# Mutating a nanobody against a PadR family regulator

The target is a bacterial transcriptional regulator of the PadR family, possibly a single domain of it.

Target sequence: MTIERESEKARRNKRETQLFKGLSELALMHLLRNGPEYGLQILDRLRTEAGLDIAEGTLYPLLYRLEKTGLVAADWRIQKDISHPRKYYTLTPAGAAELKIQAEQWLSISDRLRTFLTGGGR

The binder is a 118-residue nanobody, numbered sequentially along its chain.

Starting sequence: QVQLVESGGGLVQPGGSLRLSCVDSRSLFSKGVNNWYRQAPGKERELVAALPERGTAIYADSVKGRFTISRDNAKNTVYLQMRDLKPEDTAVYYCNLWTEFGRPVGPWGQGTQVTVSS

Backbone model:
């Protein structure tokens, strides 16, 4: 029972990951729209808020690419009650513009697909 | 085997200077954040300086303007230059390395004692 449930959950997660393939950048930029976040906080929020359970090995190359292309900026901080430095990521003005474009494109595609799926067959 | 070894501590008068060294025999510095911590008797270990692979060094407010962290990649060595030392700086100083993503690399070393006393 428990082993069978874990296997079914793993298959469900795999299907969801495939459906969201290519959307991780949009989700990440959306998550960063309201201020700085550090890597482990980003992972937790993607999982709990977007339903995306991605590995550190997936997240950090994406963050690096967004930083290199100027869509995200990063800075290191020392905080009084934190025993280690944290790298915080923020959305740049160019990143915010790109987020708006990508979100509008996704919403348009999603609306067209929703209409097709709900209206095309009667 | 010890991967990071601290040295250069000692007894110094208030206002004096010391340079601490941290040697990485395994050459891991190129991919992380080099840090110096200190721990005074009866207190928790605190971060005093950090040097990312790229970017500007970061300091705790208590040491800004007096301490400088630097790195010599050819020697696999990280330094903490301490100037204008105060009795409050008395502590055991430790270096470590963290990955860019916030995970420590290896265990803590023995540290090096700095004592500031007249």
């Amino acid at each position: 029972m428990t082993i069978e449930r874990e296997s079914e959950k793993a298959r469900r997660n795999k299907r969801e990951t495939q459906l969201f393939k290519g959307l991780s950048e949009l989700a990440l930029m959306h998550l960063l729209r309201n201020g700085p976040e550090y890597g482990l906080q980003i992972l937790d929020r993607l999982r709990t808020e977007a339903g995306l359970d991605i590995a550190e090995g997936t997240l950090y190359p994406l963050l690096y690419r967004l930083e290199k292309t100027g869509l995200v900026a990063a800075d290191w901080r020392i905080q009084k009650d934190i025993s280690h430095p944290r790298k915080y990521y923020t959305l740049t003005p160019a990143g915010a513009a790109e987020l708006k474009i990508q979100a509008e494109q996704w919403l348009s595609i999603s609306d067209r697909l929703r209409t097709f799926l709900t209206g095309g067959g009667r | 085997q010890v991967q990071l070894v601290e040295s250069g501590g000692g007894l110094v008068q208030p206002g004096g200077s010391l340079r601490l060294s941290c040697v990485d025999s395994r050459s891991l510095f190129s991919k992380g954040v080099n840090n110096w911590y200190r721990q005074a008797p009866g207190k928790e270990r605190e971060l005093v300086a950090a040097l990312p692979e790229r970017g500007t060094a970061i300091y705790a407010d208590s040491v800004k303007g007096r301490f400088t962290i630097s790195r010599d990649n050819a020697k696999n060595t990280v330094y903490l230059q301490m100037r204008d030392l105060k009795p409050e700086d008395t502590a055991v100083y430790y270096c470590n390395l963290w990955t860019e993503f916030g995970r420590p690399v290896g265990p803590w070393g023995q540290g090096t004692q700095v004592t500031v006393s007249s």

The site spans the target's helical residues Glu56 and Tyr60, strand residues Trp76 and Lys87, and a loop carrying Ile78, Ser83, His84 and Pro85. The starting binder meets Trp76 and the loop with its CDRs and framework, while CDR3 also reaches Glu56, Tyr60 and Lys87. All structures and binding outcomes here are computed, not measured.

## 1. Binder Asn35 and Phe101

Mutating asparagine 35 to aspartate and phenylalanine 101 to tyrosine should make predicted binding weaker. Originally, Asn35 in CDR1 rests on target Pro85, and Phe101 in CDR3 on target Tyr60. The variant has no reliable pose, so neither the new charge nor the new hydroxyl can be singled out.

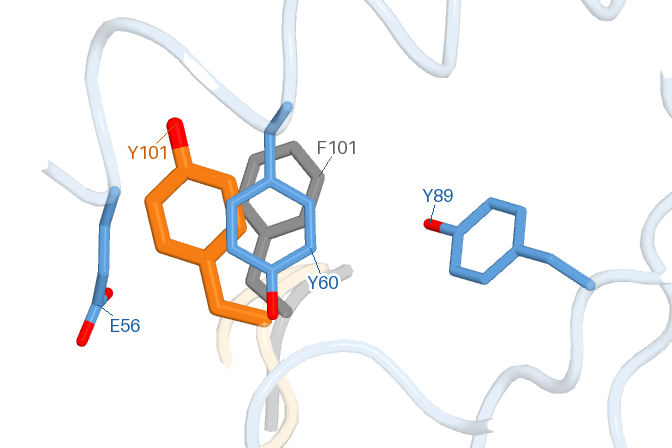
Phenylalanine 101 to tyrosine near target Glu56, Tyr60 and Tyr89, with the old side chain gray, the new one orange and target residues blue. These views use one predicted model apiece and draw its polar contacts as dashes; the discussion ignores those that don't recur across predictions.

## 2. Binder Trp98

Tryptophan 98 to arginine seems to enhance predicted affinity. Both CDR3 side chains lie against target His84, but elsewhere binder Arg54 now meets target Tyr64, Glu100 meets target Tyr60, and Phe101 meets target Gly39. Flexible arginine may let the binder settle more closely than a rigid indole does. The mutation is carried forward.

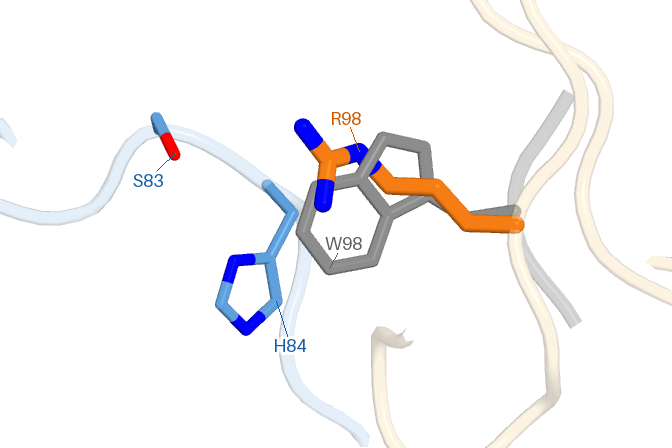
Tryptophan 98 to arginine, with target Ser83 and His84.

## 3. Binder Val33 and Pro52

The variant with valine 33 to tyrosine and proline 52 to leucine is thought to be less able to bind than the best design so far. Both original residues, in CDR1 and CDR2, touch target Trp76. Larger replacements could crowd that ring, but no dependable pose emerges to show this.

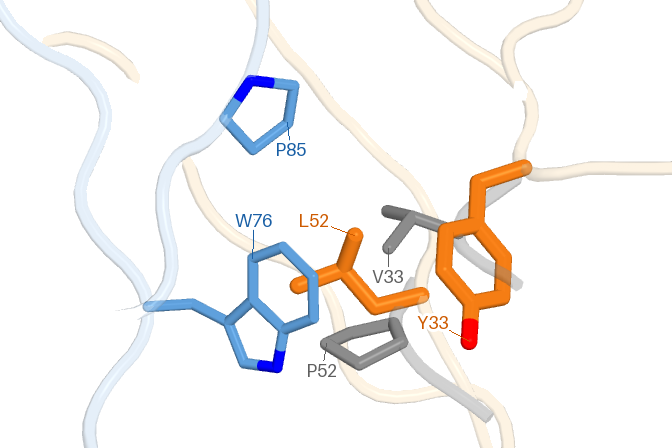
Valine 33 to tyrosine and proline 52 to leucine, with target Trp76 and Pro85.

## 4. Binder Ile58 and Tyr59

With isoleucine 58 to tyrosine and tyrosine 59 to arginine, predicted affinity goes down. In CDR2, Ile58 sits against target Trp76 and Ile78, while Tyr59 only grazes Ile78. The variant cannot be placed confidently, leaving the effects of added bulk and added charge unresolved.

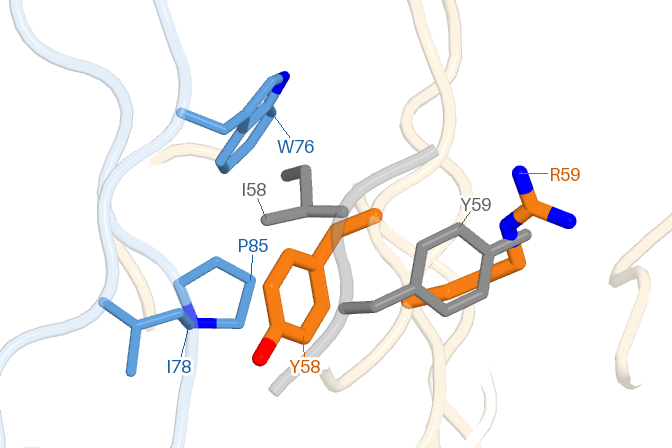
Isoleucine 58 to tyrosine and tyrosine 59 to arginine, with target Trp76, Ile78 and Pro85.

## 5. Binder Ile58

Changing isoleucine 58 to valine should tighten binding in the model. Valine is one carbon smaller and keeps the same nonpolar contacts with target Trp76 and Ile78. The contacts do not explain the gain, though a snug space would suit the shorter side chain. Val58 joins Arg98 in the best design so far.

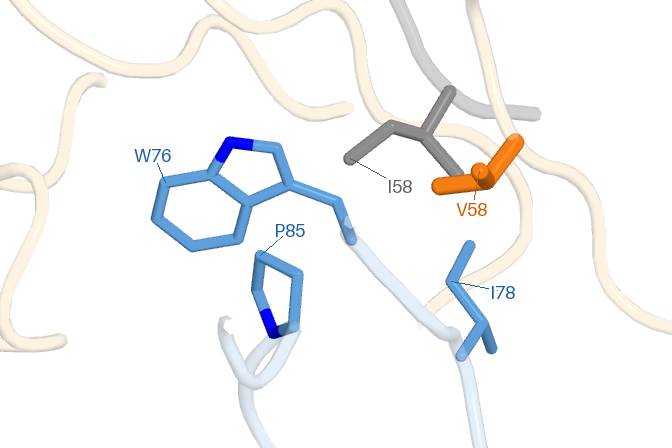
Isoleucine 58 to valine, with target Trp76, Ile78 and Pro85.

## 6. Binder Gly102

Glycine 102 to aspartate appears to diminish computed affinity. This CDR3 glycine only brushes target His84, whereas aspartate presses against it and forms a hydrogen bond. Shedding water from a carboxylate, or losing glycine's backbone freedom, may cost more than that bond returns.

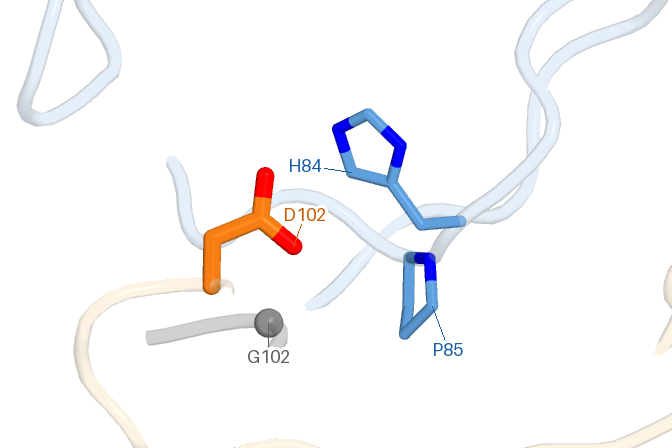
Glycine 102 to aspartate, with target His84 and Pro85.

## 7. Binder Pro52 and Phe101

Proline 52 to tyrosine with phenylalanine 101 to asparagine is expected to leave the binder far less able to bind. The pair puts a bulky ring where proline met target Trp76 and a small polar amide where phenylalanine met target Tyr60. Either could disrupt nonpolar packing, and there is no trustworthy pose to examine.

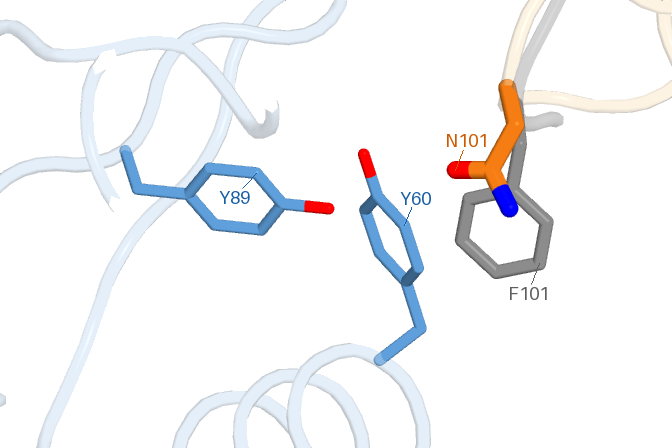
Phenylalanine 101 to asparagine, laid onto the earlier design's pose, with target Tyr60 and Tyr89.

## 8. Binder Ala50

Predicted affinity for the alanine 50 to isoleucine variant stays about the same. This CDR2 alanine touches only target Pro85, while isoleucine also reaches Trp76 and Ile78. Binder Arg98 gains contact with Pro85, but binder Glu100 leaves Trp76. There is evidently room here, yet filling it brings no clear benefit, and Ala50 stays.

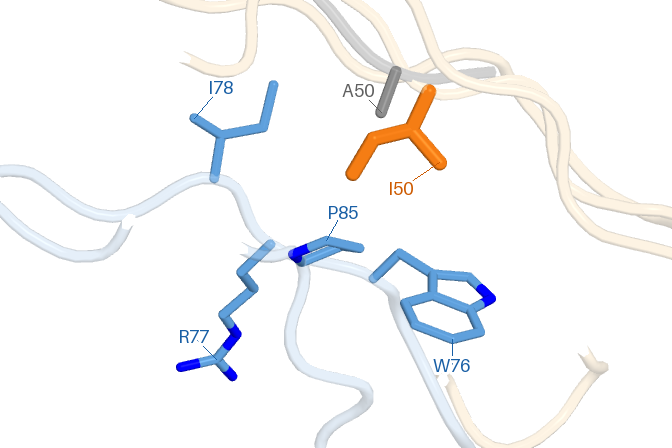
Alanine 50 to isoleucine, with target Trp76, Arg77, Ile78 and Pro85.

## 9. Binder Ala50 and Arg103

Combining alanine 50 to isoleucine with arginine 103 to tyrosine should make little difference to predicted binding. Ile50 behaves as before, and binder Leu47 loses target His84. In CDR3, the salt bridge from Arg103 to target Glu56 gives way to a tyrosine hydrogen bond and packing. Since Ile50 alone is neutral, a neutral hydrogen-bond donor seems an adequate partner for Glu56. Neither mutation is kept.

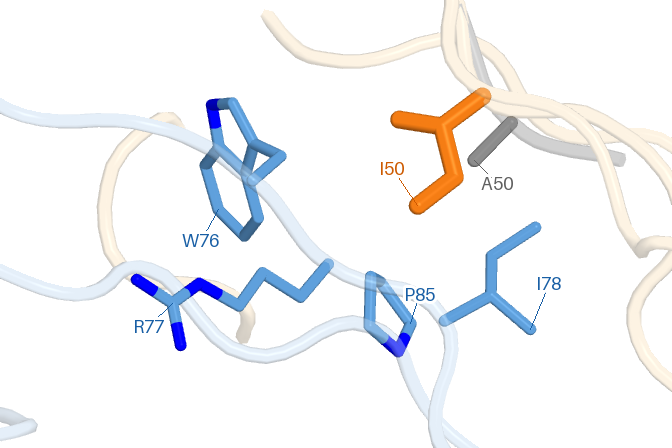
Alanine 50 to isoleucine in this double variant, with target Trp76, Arg77, Ile78 and Pro85.

## 10. Binder Ala50

Alanine 50 to threonine seems to leave modelled affinity about intact. Threonine keeps target Pro85 and adds Ile78, while binder Glu100 moves near the like charge of target Glu67. The position apparently tolerates a small polar group, but the best design so far is unchanged.

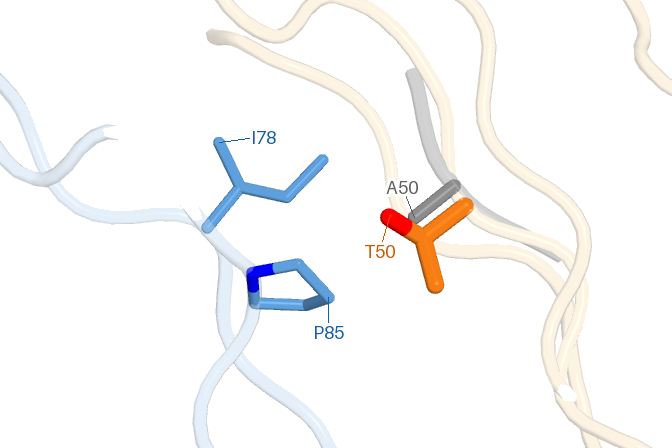
Alanine 50 to threonine, with target Ile78 and Pro85.

## 11. Binder Asn35

The asparagine 35 to phenylalanine variant is predicted to be less able to bind. The ring keeps target Pro85 and reaches Trp76, but binder Leu47 loses target His84 and binder Ala50 loses Pro85. Its bulk may hold the target loop away from these neighbors.

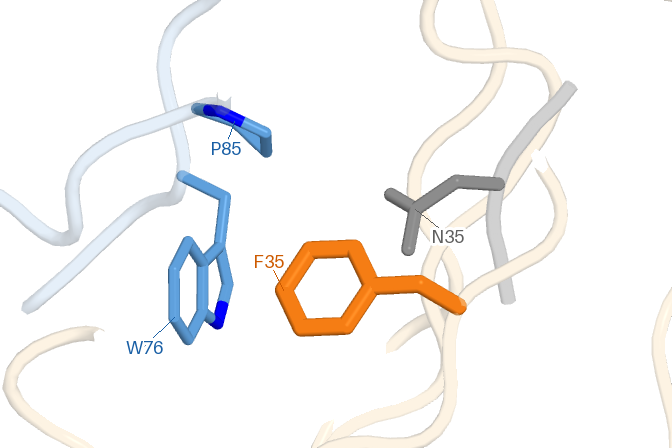
Asparagine 35 to phenylalanine, with target Trp76 and Pro85.

## 12. Binder Asn35

For asparagine 35 to glycine, predicted affinity falls. Glycine has no lasting contact with target Pro85, and binder Tyr37, in the framework, loses its hydrogen bond to the backbone of target Ser83. With both larger and smaller residues faring worse, asparagine looks well sized to support this loop.

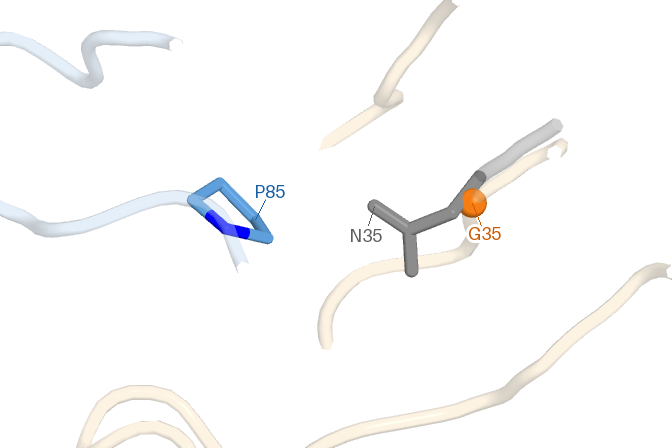
Asparagine 35 to glycine, with target Pro85.

## 13. Binder Ala50 and Tyr59

Introducing alanine 50 to leucine and tyrosine 59 to valine should leave computed binding about the same. Like isoleucine, Leu50 extends from target Pro85 to Trp76 and Ile78, and binder Arg98 picks up Pro85. Val59 skims target Ile78 just as tyrosine did. Both positions appear permissive, and the pair is set aside.

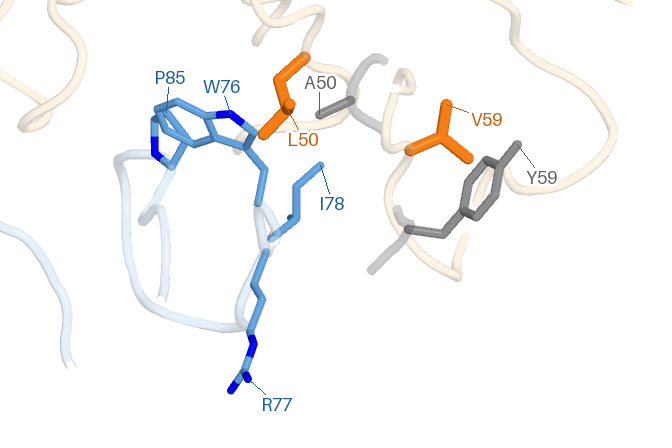
Alanine 50 to leucine and tyrosine 59 to valine, with target Trp76, Arg77, Ile78 and Pro85.

## 14. Binder Val33

Valine 33 to glutamine seems to diminish predicted affinity sharply. Glutamine retains target Trp76 and adds Pro85, so lost contact is not the explanation. A longer, polar side chain probably fits poorly between these rings, where compact valine has no amide needing hydrogen-bond partners.

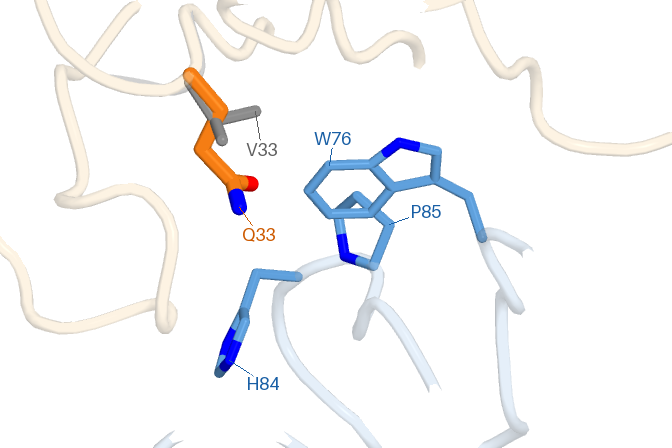
Valine 33 to glutamine, with the old binder laid onto the new pose beside target Trp76, His84 and Pro85.

## 15. Binder Phe101

The phenylalanine 101 to tyrosine variant is expected to bind about as well as the best design so far, and is not retained. Either ring lies against target Tyr60, and the hydroxyl adds no contact. This points to Asp35 as the likelier liability in variant 1, although the binder has changed since then.

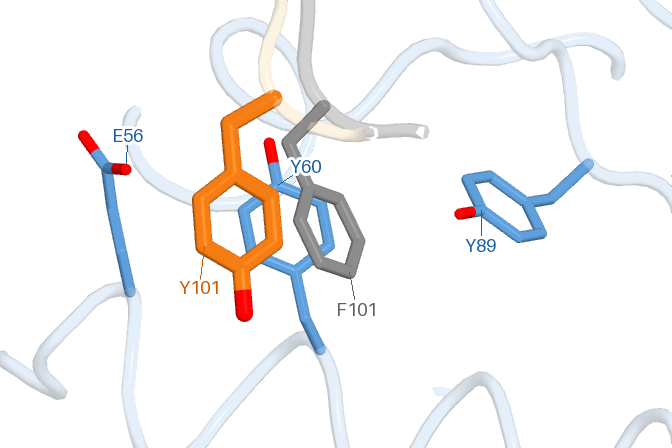
Phenylalanine 101 to tyrosine, with target Glu56, Tyr60 and Tyr89.

## 16. Binder Gly32 and Phe101

With glycine 32 to tyrosine and phenylalanine 101 to proline, predicted affinity goes up. Position 32 in CDR1 makes no persistent target contact before or after. Pro101 keeps target Tyr60, adds Leu40, and hydrogen bonds to target His84 through its backbone. Proline may hold CDR3 in a suitable shape, but an indirect contribution from Tyr32 cannot be excluded. Both mutations are carried forward.

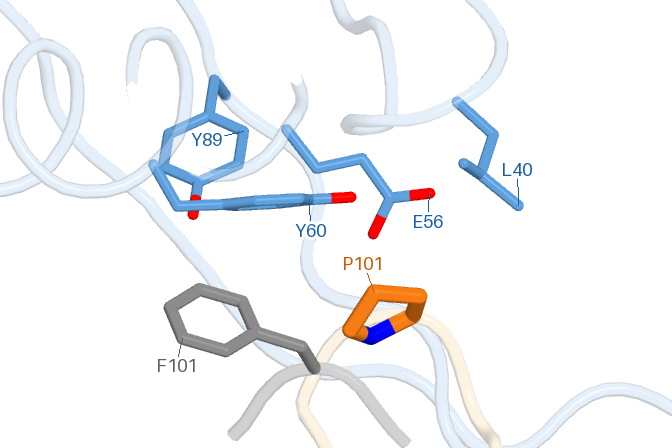
Phenylalanine 101 to proline, with target Leu40, Glu56, Tyr60 and Tyr89.

## 17. Binder Pro52

Mutating proline 52 to isoleucine should make predicted binding much weaker. Isoleucine still touches target Trp76, but its neighbors rearrange. Binder Val33 shifts from Trp76 to target Pro85, Asn35 loses Pro85, and Arg54 loses target Tyr64. A new hydrogen bond from binder Arg98 to the target's Ser83 backbone does not compensate. Proline's compact ring probably keeps CDR2 properly seated, consistent with variants 3 and 7.

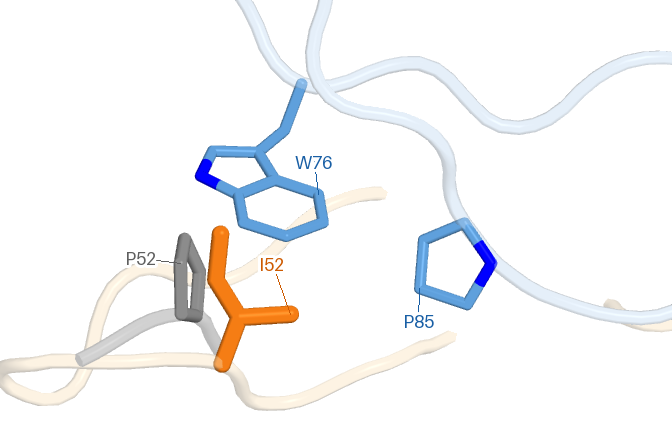
Proline 52 to isoleucine, with target Trp76 and Pro85.

## 18. Binder Pro101

Proline 101 to leucine appears to reduce modelled affinity. Leucine keeps target Tyr60 but loses Leu40 and the backbone hydrogen bond to His84. Binder Glu100 trades its contact with target Tyr60 for a salt bridge to Lys87. Since Tyr32 is still present, proline itself seems to matter, probably through backbone shape.

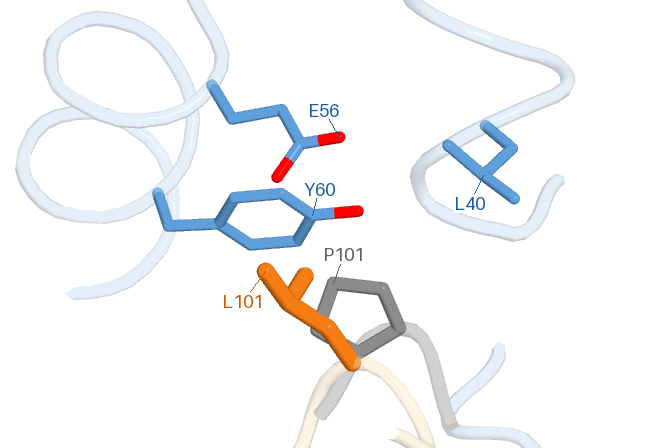
Proline 101 to leucine, with target Leu40, Glu56 and Tyr60.

## 19. Binder Gly102

The glycine 102 to alanine variant is predicted to be less able to bind. The added methyl rests on target His84, but binder Pro101 loses its backbone hydrogen bond to that residue. Together with the aspartate result, this suggests that even a small side chain disturbs how CDR3 meets His84.

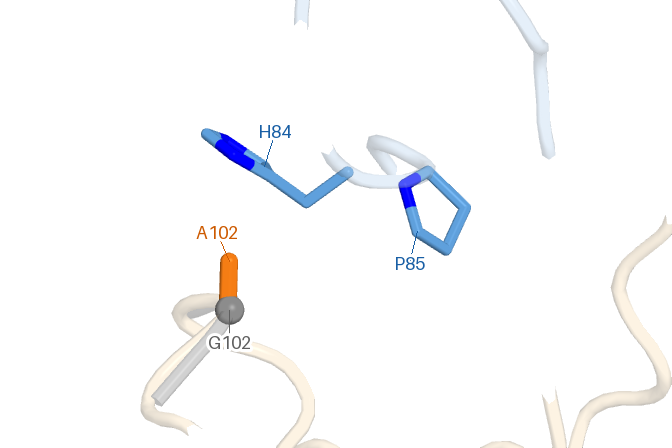
Glycine 102 to alanine, with target His84 and Pro85.

## What the predictions favor

The best design overall is variant 16, which carries glycine 32 to tyrosine, isoleucine 58 to valine, tryptophan 98 to arginine and phenylalanine 101 to proline. It is predicted to bind far better than the starting nanobody, with moderate confidence in the modelled interface.

Final sequence: QVQLVESGGGLVQPGGSLRLSCVDSRSLFSKYVNNWYRQAPGKERELVAALPERGTAVYADSVKGRFTISRDNAKNTVYLQMRDLKPEDTAVYYCNLRTEPGRPVGPWGQGTQVTVSS

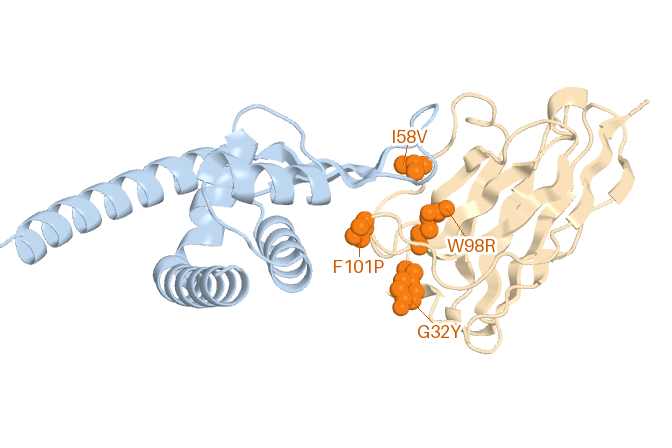
The final complex, with the target pale blue, the binder pale orange and side chains that differ from the start shown as orange spheres.

Around target Trp76 and Ile78, the predictions favor compact nonpolar side chains: binder Val33, Pro52 and Val58. The target's Ser83 to Pro85 loop is supported by the medium-sized, uncharged binder Asn35, along with framework Tyr37 and Leu47. Binder positions 50 and 59 appear more forgiving.

In CDR3, the predictions favor arginine over tryptophan at 98 against target His84, proline at 101 against target Leu40 and Tyr60, and glycine at 102. Binder position 103 can offer target Glu56 either a positive charge or a hydroxyl. Binder Glu100 touches target Tyr60, Trp76 and Lys87 and hydrogen bonds to Tyr89, while binder Arg54 meets target Tyr64, though neither position has been varied.

The changes to avoid are a long polar side chain at binder position 33, a much larger or smaller residue at 35, replacement of Pro52, and a side chain at 102. Extra contacts alone often bring no predicted gain here, and the target appears to prefer a close fit that preserves the shapes of the binder's loops.